Redesigning a nanobody against a death-on-curing family toxin

The target is a type II toxin-antitoxin system toxin of the death-on-curing family, from Microbacteriaceae, and the binder is a nanobody of 113 residues. All structures here are models, and every outcome is a computed prediction rather than a measurement.

Target sequence: MTVYLSAADVAQVIELVMSEPLDASLNDVGLLAGAVARPRAVRDQMDVYPTLPLKAAALLESLARSNALVDGNKRTAWVATNVFLELNHHRTTFTENEAFILVQEVAHGHVRLHDTAERIAARLEAF

Starting nanobody: QVQLQESGGGLVQAGGSLRLSCAASGNFFIFGAMGWYRQAPGKEREFVAAIGLVGLTRYADSVKGRFTISRDNAKNTVYLQMNSLKPEDTAVYYCASDNLEYWGQGTQVTVSS

Predicted complex (target, then binder):
């Protein structure tokens, strides 16, 4: 059974990443909640994102493209994605540069969701 | 650009305790999963412990129950509390990122009989 992040979990990630009080970093709580909820989306009683890499890609994309934060959306998106994977007993093996490039491409719409998921899956290992 | 600096090593008698620290500095995208490795003279480097972002931990069987890994994300620092030390724990201890991309310089731990 998949363990999902709550908006509160991601708020903790934001505080970690920004090293500032949450109210200084957060533009819009509603946008945050929406972005965090994407991986658990269900249609016709079926997961919209049926695999762990797809769920991770959906989370990454929704947070990286979100204007929920004043700053640090891309870093927050990547940290939250790794926290999500860790709660599901997985880790990624991206180098710093590989991670930065992937997140930049996702944020700017230069990579499709399923391609993002494939790149995550290629570097996904049990924790 | 990322630098890992270990500290806390030294000489201790068997049965004693040491606490190692590993501080990360420089420009990094995230302070992610981290681990400790050790290398005794004439042996290959071996895994000791790892800790993830949310605090999931893994330990080598040889140290389980005696060593505790922890992290302080506000300080970008990882710790290894080593209790009930044995002469076979004598080694250079290295901090590393879990994907082995970054390594520290190492700190010597010597456990005397």
């Amino acid at each position: 059974m998949t363990v999902y992040l709550s908006a509160a979990d991601v708020a903790q990630v934001i505080e970690l990443v920004m090293s500032e009080p949450l109210d200084a970093s957060l533009n819009d709580v509603g946008l945050l909640a929406g972005a965090v909820a994407r991986p658990r989306a269900v249609r016709d009683q079926m997961d919209v994102y049926p695999t762990l890499p797809l769920k991770a890609a959906a989370l990454l994309e929704s947070l990286a493209r979100s204007n929920a934060l004043v700053d640090g959306n891309k870093r927050t998106a990547w940290v939250a994605t790794n926290v999500f994977l860790e709660l599901n007993h997985h880790r990624t093996t991206f180098t710093e540069n590989e991670a930065f490039i992937l997140v930049q491409e996702v944020a700017h719409g230069h990579v499709r969701l399923h391609d993002t998921a494939e790149r995550i899956a290629a570097r996904l290992e049990a924790f | 650009q990322v630098q890992l600096q270990e500290s806390g090593g030294g000489l201790v008698q068997a049965g004693g305790s040491l606490r190692l620290s590993c501080a990360a500095s420089g420009n990094f995208f995230i302070f992610g999963a981290m681990g400790w490795y050790r290398q005794a003279p004439g042996k290959e480097r071996e895994f000791v412990a790892a800790i993830g972002l949310v605090g999931l931990t893994r330990y080598a069987d040889s140290v389980k129950g005696r060593f505790t890994i922890s992290r302080d994300n506000a300080k970008n620092t990882v710790y290894l509390q080593m209790n009930s030390l044995k002469p076979e724990d004598t080694a250079v201890y290295y901090c590393a990122s879990d994907n082995l991309e970054y390594w520290g310089q190492g700190t010597q731990v010597t456990v005397s009989s």

Residues are numbered sequentially along each chain, not by an antibody scheme. The starting design uses all three binding loops. In CDR1, Phe29 lies among the target's Lys74, Arg75, Trp78, Ala99, Phe100 and Val103. In CDR2, the backbone from Leu53 to Leu56 hydrogen-bonds to the target's Glu86, while side chains cover its Val83, Leu87, His89 and Phe127. CDR3 runs along the target from Arg91 to Glu96, and framework Asn73 rests on the target's Leu16.

Each trial alters the incumbent, meaning the best design so far, and is compared with it.

1. The binder's Leu53, in CDR2, packs against the target's Val83 and bonds to Glu86 through its backbone. Does L53R compromise recognition of the target? Result: Yes, predicted recognition is severely compromised. The model cannot place the variant with confidence, so its contacts are unknown. A long, charged side chain is probably a poor partner for the nonpolar Val83.

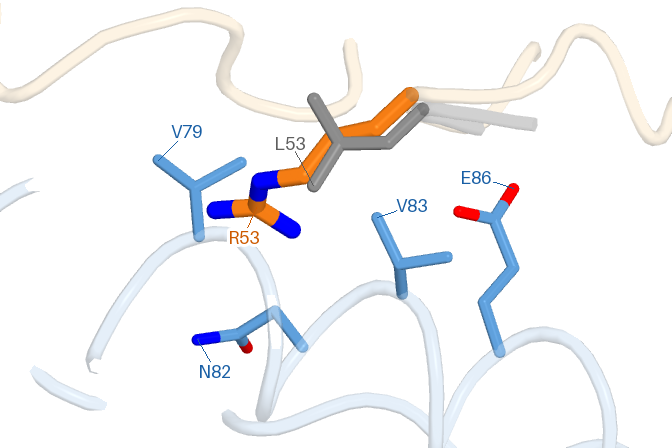
L53R beside the target's Val79, Asn82, Val83 and Glu86, with the old side chain in gray, the new one in orange and target residues in blue. Dashes in these pictures mark polar contacts in a single prediction; the text goes by what most predictions agree on, which may be fewer bonds.

2. The binder's Leu56, also in CDR2, lies against the target's Glu86, His89 and Phe127. If you tried L56R, what outcome for binding would you anticipate? Result: A large predicted decline. Arginine keeps these contacts and adds hydrogen bonds to His89 and the backbone of Phe127, while the binder's Ile30 loses touch with the target's Trp78. The local gains do not explain the decline.

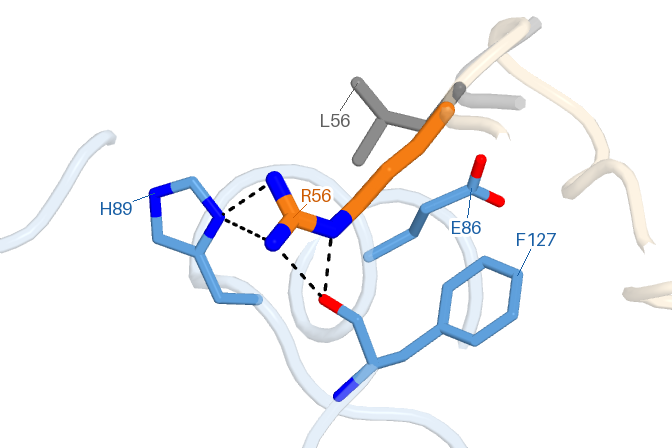
L56R with the target's Glu86, His89 and Phe127.

3. In CDR3, the binder's Asp98 packs against the target's Arg91 and forms a salt bridge with it. Is binding enhanced by the D98N variant? Result: No, predicted binding is diminished. Asparagine hydrogen-bonds to Arg91 and the backbone of Thr92, but the salt bridge goes, as does the contact between the binder's Ile30 and the target's Trp78. One reading is that a side chain of this size needs a charge to repay the cost of fitting here.

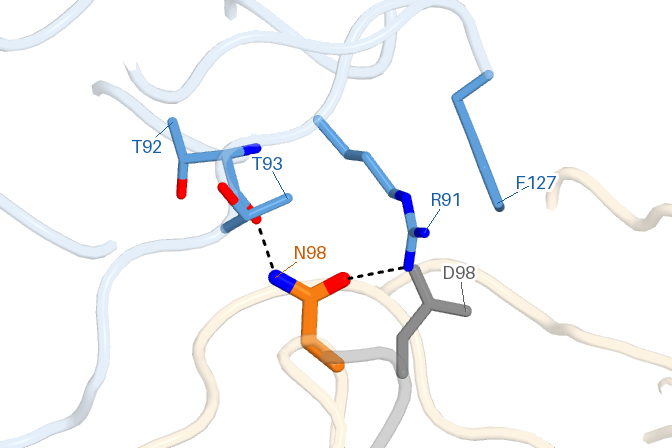
D98N with the target's Arg91, Thr92, Thr93 and Phe127.

4. The binder's Arg58, in CDR2, rests on the target's last residue, Phe127. Does R58N compromise recognition? Result: Yes, and heavily, according to the prediction. No reliable pose emerges. Arginine has a long stem that can lie along an aromatic ring, and the short, polar asparagine probably cannot supply that surface.

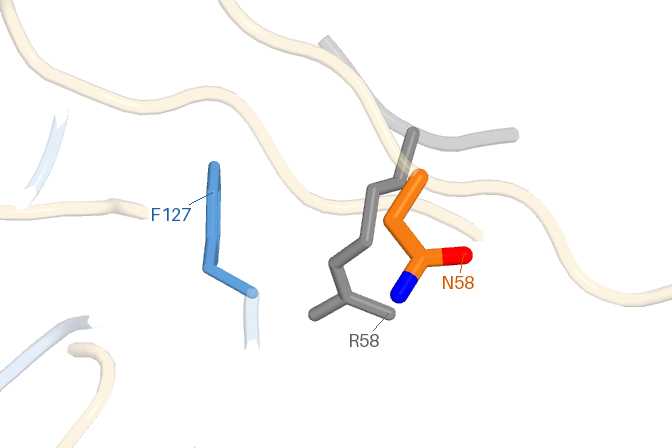
R58N with the target's Phe127.

5. The binder's Gly32, in CDR1, makes no lasting contact with the target. What would you anticipate for binding with G32P? Result: A predicted improvement, and this variant becomes the incumbent. Proline packs against the target's Asn82. Its ring also restricts the backbone where glycine leaves it flexible, which may help hold the loop in a suitable shape.

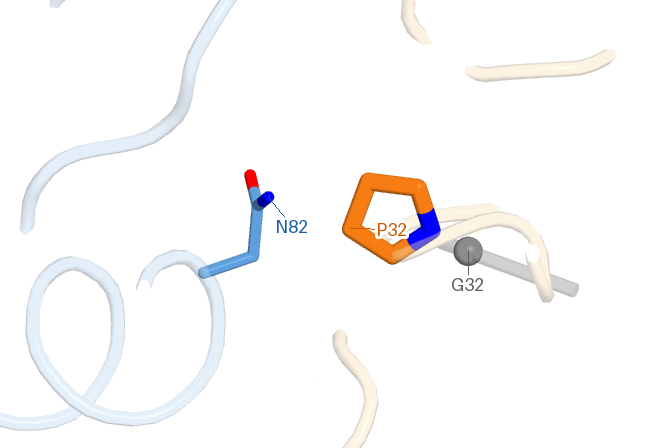
G32P with the target's Asn82.

6. The binder's Thr57, in CDR2, only grazes the target's Phe127, and Asp98 still has its salt bridge to Arg91. Is binding enhanced by T57Q together with D98S? Result: No, it is predicted to weaken. Gln57 finds no stable partner. Ser98 packs against Arg91 and bonds to it through the backbone, but carries no charge. This resembles the asparagine result, though either replacement could be responsible.

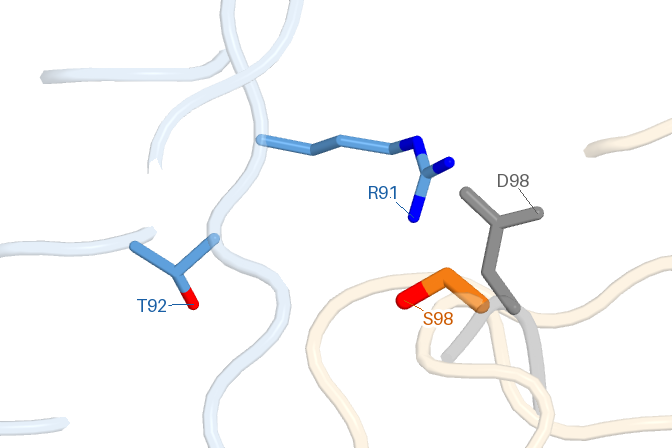
D98S with the target's Arg91 and Thr92.

7. In the incumbent, the binder's Ile30, in CDR1, has no consistent target contact. Does I30Y compromise recognition? Result: Yes, modelled recognition suffers. Tyrosine reaches the target's Trp78 and Val79, and the neighboring Phe29 gains contacts with Arg75 and Glu96. However, the binder's Pro32 leaves Asn82, Ala33 leaves Phe127, and Gly55 loses its bond to Glu86. The larger ring seems to win its place by unsettling other parts of the interface.

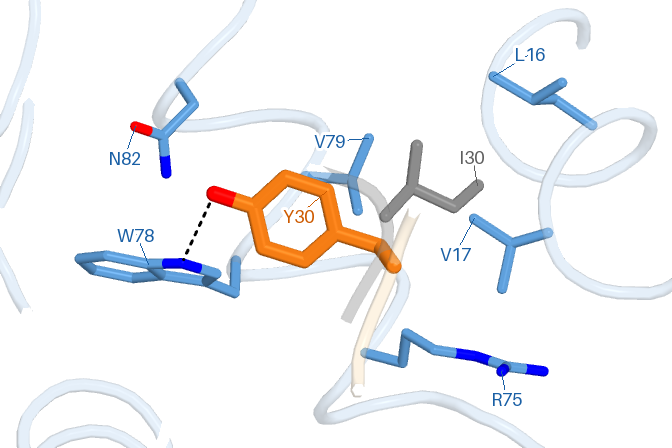
I30Y with the target's Leu16, Val17, Arg75, Trp78, Val79 and Asn82.

8. The binder's Asp98 remains paired with the target's Arg91. If you tried D98G, what would you expect for binding? Result: A predicted improvement, so Gly98 joins Pro32 in the incumbent. Glycine hardly reaches Arg91, and the binder's Ala33 slips off Phe127. In CDR1, however, Phe28 now packs against the target's Arg75, and the backbones of Phe28 and Phe29 bond to Glu96. The salt bridge is evidently dispensable. Removing the side chain altogether may let the binder settle in a way that asparagine and serine do not allow.

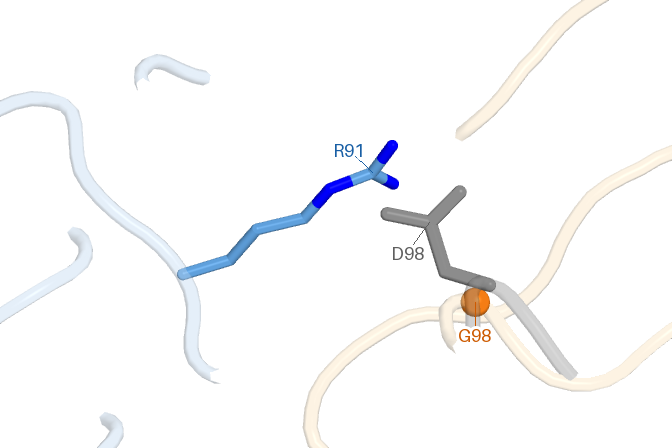
D98G with the target's Arg91.

9. The binder's Ile30 now packs against the target's Leu16. Is binding enhanced by I30Y in this setting? Result: No, predicted binding is greatly diminished. Tyrosine still touches Leu16, and the binder's Val54 gains contact with Leu87, but Phe28 comes away from the target's Arg75. As before, the extra bulk appears to disturb neighboring contacts.

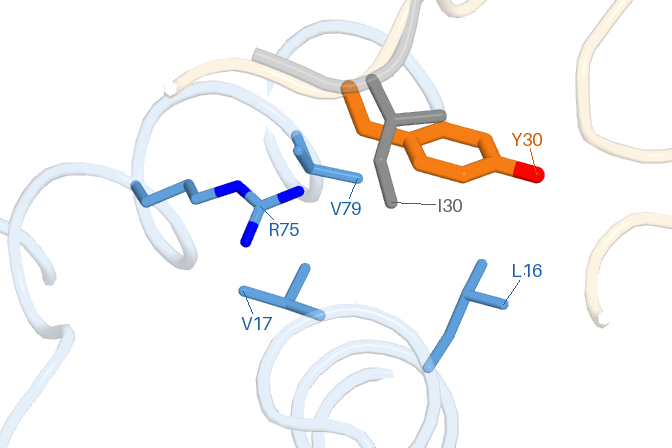
I30Y with the target's Leu16, Val17, Arg75 and Val79.

10. The binder's Phe28 packs against the target's Arg75 and Phe100, with a backbone bond to Glu96, while Arg58 lies on Phe127. Do F28W and R58Y together compromise recognition? Result: Yes, the model predicts a severe loss. Tyr58 stays on Phe127, but Trp28 holds no steady contact. The binder's Phe29 also loses Glu96 and Phe100, and Val54 loses Val83. Tryptophan may be too large for this spot, although the pair does not isolate its effect.

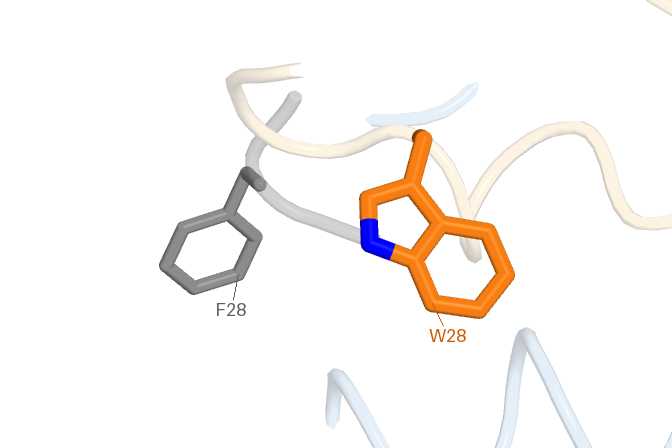
F28W, with the old binder laid onto the new pose and no target residue near enough to draw.

11. The binder's Phe28 sits against the target's Arg75, Glu96 and Phe100, and Leu56 against Glu86, His89 and Phe127. What would you anticipate from F28T with L56R? Result: A steep decline in predicted binding. Arg56 adds hydrogen bonds to His89 and the backbone of Glu86, but Thr28 has no lasting contact, and Phe29 again loses Glu96 and Phe100. Threonine probably cannot stand in for the aromatic ring, yet L56R also fared badly alone, so the cause is uncertain.

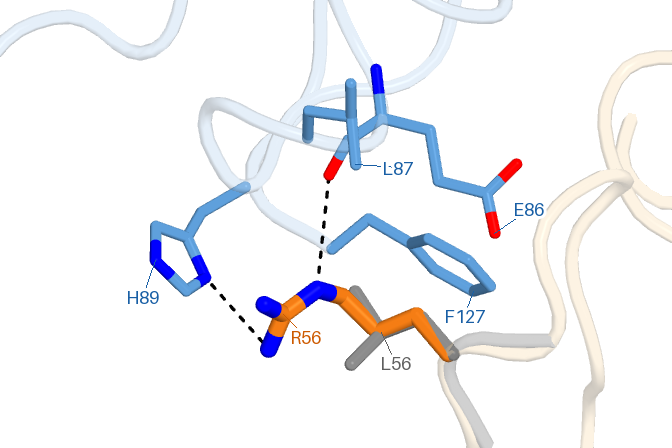
L56R with the target's Glu86, Leu87, His89 and Phe127.

12. The binder's Gly52, in CDR2, just brushes the target's Glu86 and Phe127. Is binding enhanced by G52I? Result: No, it is predicted to fall sharply, and the model finds no trustworthy pose. A branched side chain may crowd the loop that wraps around Glu86, or prevent a backbone shape that glycine permits.

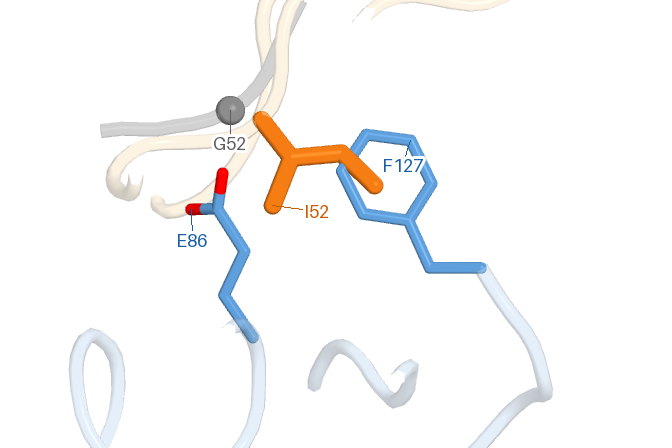
G52I laid onto the earlier design's pose, with the target's Glu86 and Phe127.

13. The binder's Ala33, in CDR1, lightly touches the target's Arg91 and Phe127, and Leu56 packs against Glu86, His89 and Phe127. Does A33V with L56R compromise recognition? Result: No, predicted recognition improves, and both replacements enter the incumbent. Val33 packs against Arg91 and Phe127, Arg56 hydrogen-bonds to His89 and the backbone of Phe127, and Val54 picks up Leu87. Arginine made the same bonds in trial 2, so they cannot by themselves explain the gain. Valine may fill a gap that lets them pay off, or Pro32 and Gly98 may have changed the setting. Neither replacement can be credited alone.

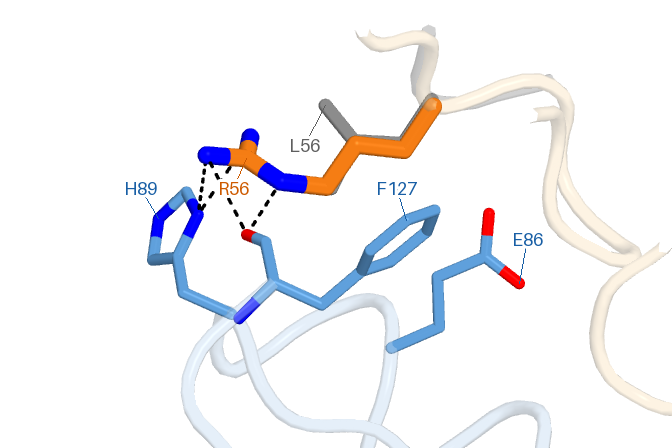
L56R with the target's Glu86, His89 and Phe127.

14. The binder's Phe28 packs against the target's Arg75 and Phe100, with backbone bonds to Arg75 and Glu96, and the backbone of Gly98 now bonds to Arg91. What would you expect from F28N with G98L? Result: A large predicted decline. Asn28 only skims Arg75, and Leu98 gives up Arg91 for faint contact with Thr92 and Phe94. The binder's Phe29 loses its packing on Arg75 and Phe100, and Glu101 comes close to the like-charged target Glu96. Both the lost ring and the added bulk are plausible causes.

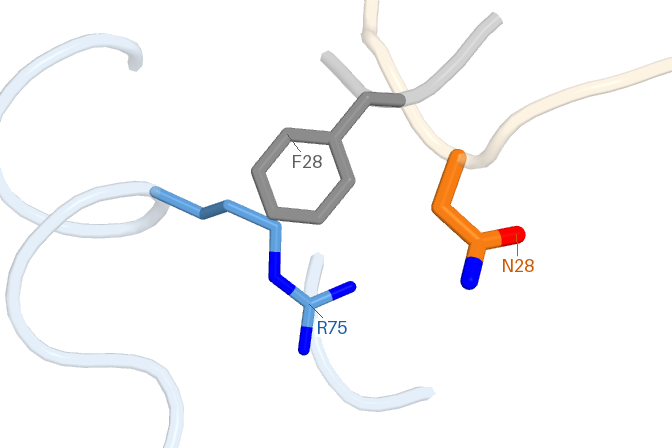
F28N with the target's Arg75, the old binder laid onto the new pose.

15. The binder's Phe28 retains its contacts with the target's Arg75, Glu96 and Phe100. Is binding enhanced by F28Y, which adds only a hydroxyl group? Result: No, computed binding is diminished. Tyrosine keeps just a glancing contact with Arg75, although the binder's Ile30 gains the target's Val17. This single replacement suggests a close fit that tolerates little extra length or polarity.

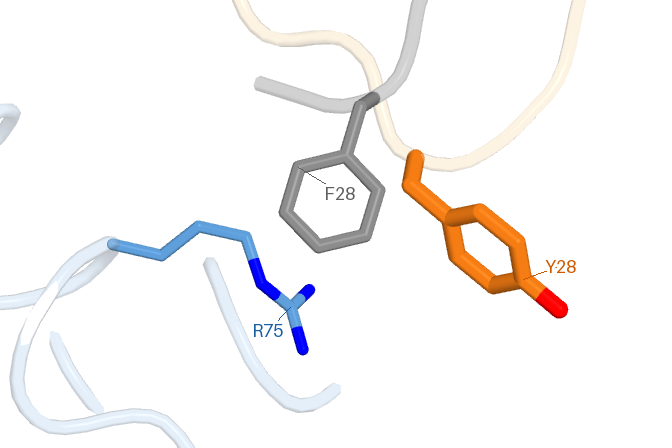
F28Y with the target's Arg75, the old binder laid onto the new pose.

16. The binder's Arg58 still lies on the target's Phe127. Does R58L compromise recognition? Result: No, predicted recognition is essentially unaffected, and the incumbent stays. Leucine also packs against Phe127, though the binder loses hydrogen bonds from Phe28 to Arg75 and from Tyr102 to Glu96. Set beside asparagine, this suggests that nonpolar surface matters more here than charge.

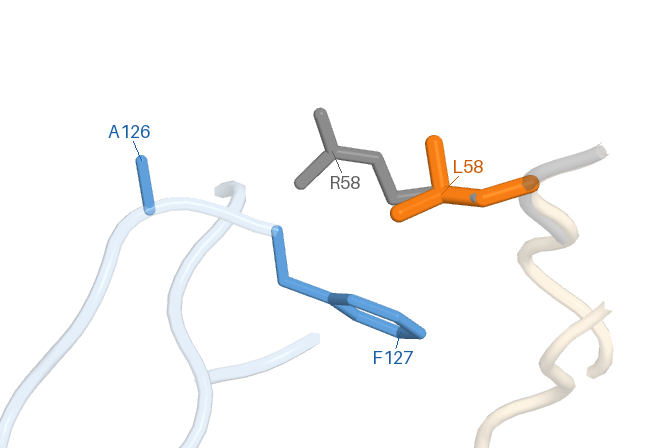
R58L with the target's Ala126 and Phe127.

The best design overall is the one from trial 13, carrying G32P, A33V, L56R and D98G. Its interface is modelled with confidence, and it is predicted to bind far better than the starting nanobody.

Final nanobody: QVQLQESGGGLVQAGGSLRLSCAASGNFFIFPVMGWYRQAPGKEREFVAAIGLVGRTRYADSVKGRFTISRDNAKNTVYLQMNSLKPEDTAVYYCASGNLEYWGQGTQVTVSS

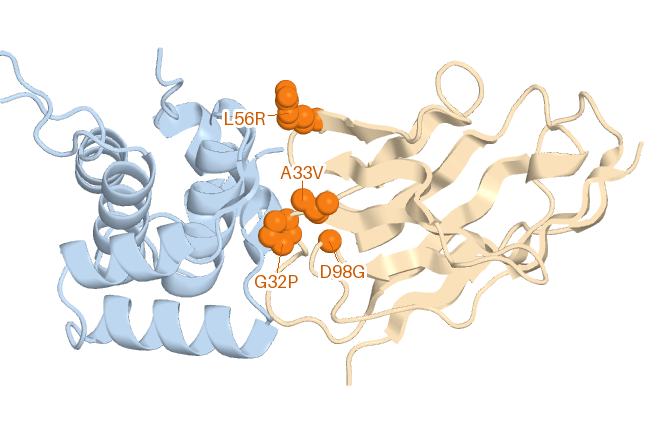
The whole final complex, with the target in pale blue, the binder in pale orange and the side chains that differ from the start as orange spheres.

What does this target want from a binder? In CDR1, the predictions favor phenylalanine at position 28, against the target's Arg75 and Phe100. Next to it Phe29, which no trial replaces, covers Trp78, Ala99 and Val103. They also favor isoleucine over tyrosine at 30 and proline at 32, against the target's Asn82.

In CDR2, they favor glycine at 52 and a nonpolar leucine at 53, on the target's Val83, with the loop's backbone bonded to Glu86. Position 58 appears to need enough nonpolar surface to lie on the target's Phe127, which arginine and leucine both provide. Arginine at 56 is favored only in the company of Val33, in a design that already has Pro32 and Gly98.

In CDR3, they favor glycine at 98, even at the cost of a salt bridge, with Asn99 and Glu101 bonding to the target's backbone at Phe94 and Glu96. The predictions count against bulk at 30 and 52, arginine at 53, a short polar side chain at 58 and departures from phenylalanine at 28. They also warn against judging a replacement by its own new contacts, since these can come with losses elsewhere in the interface.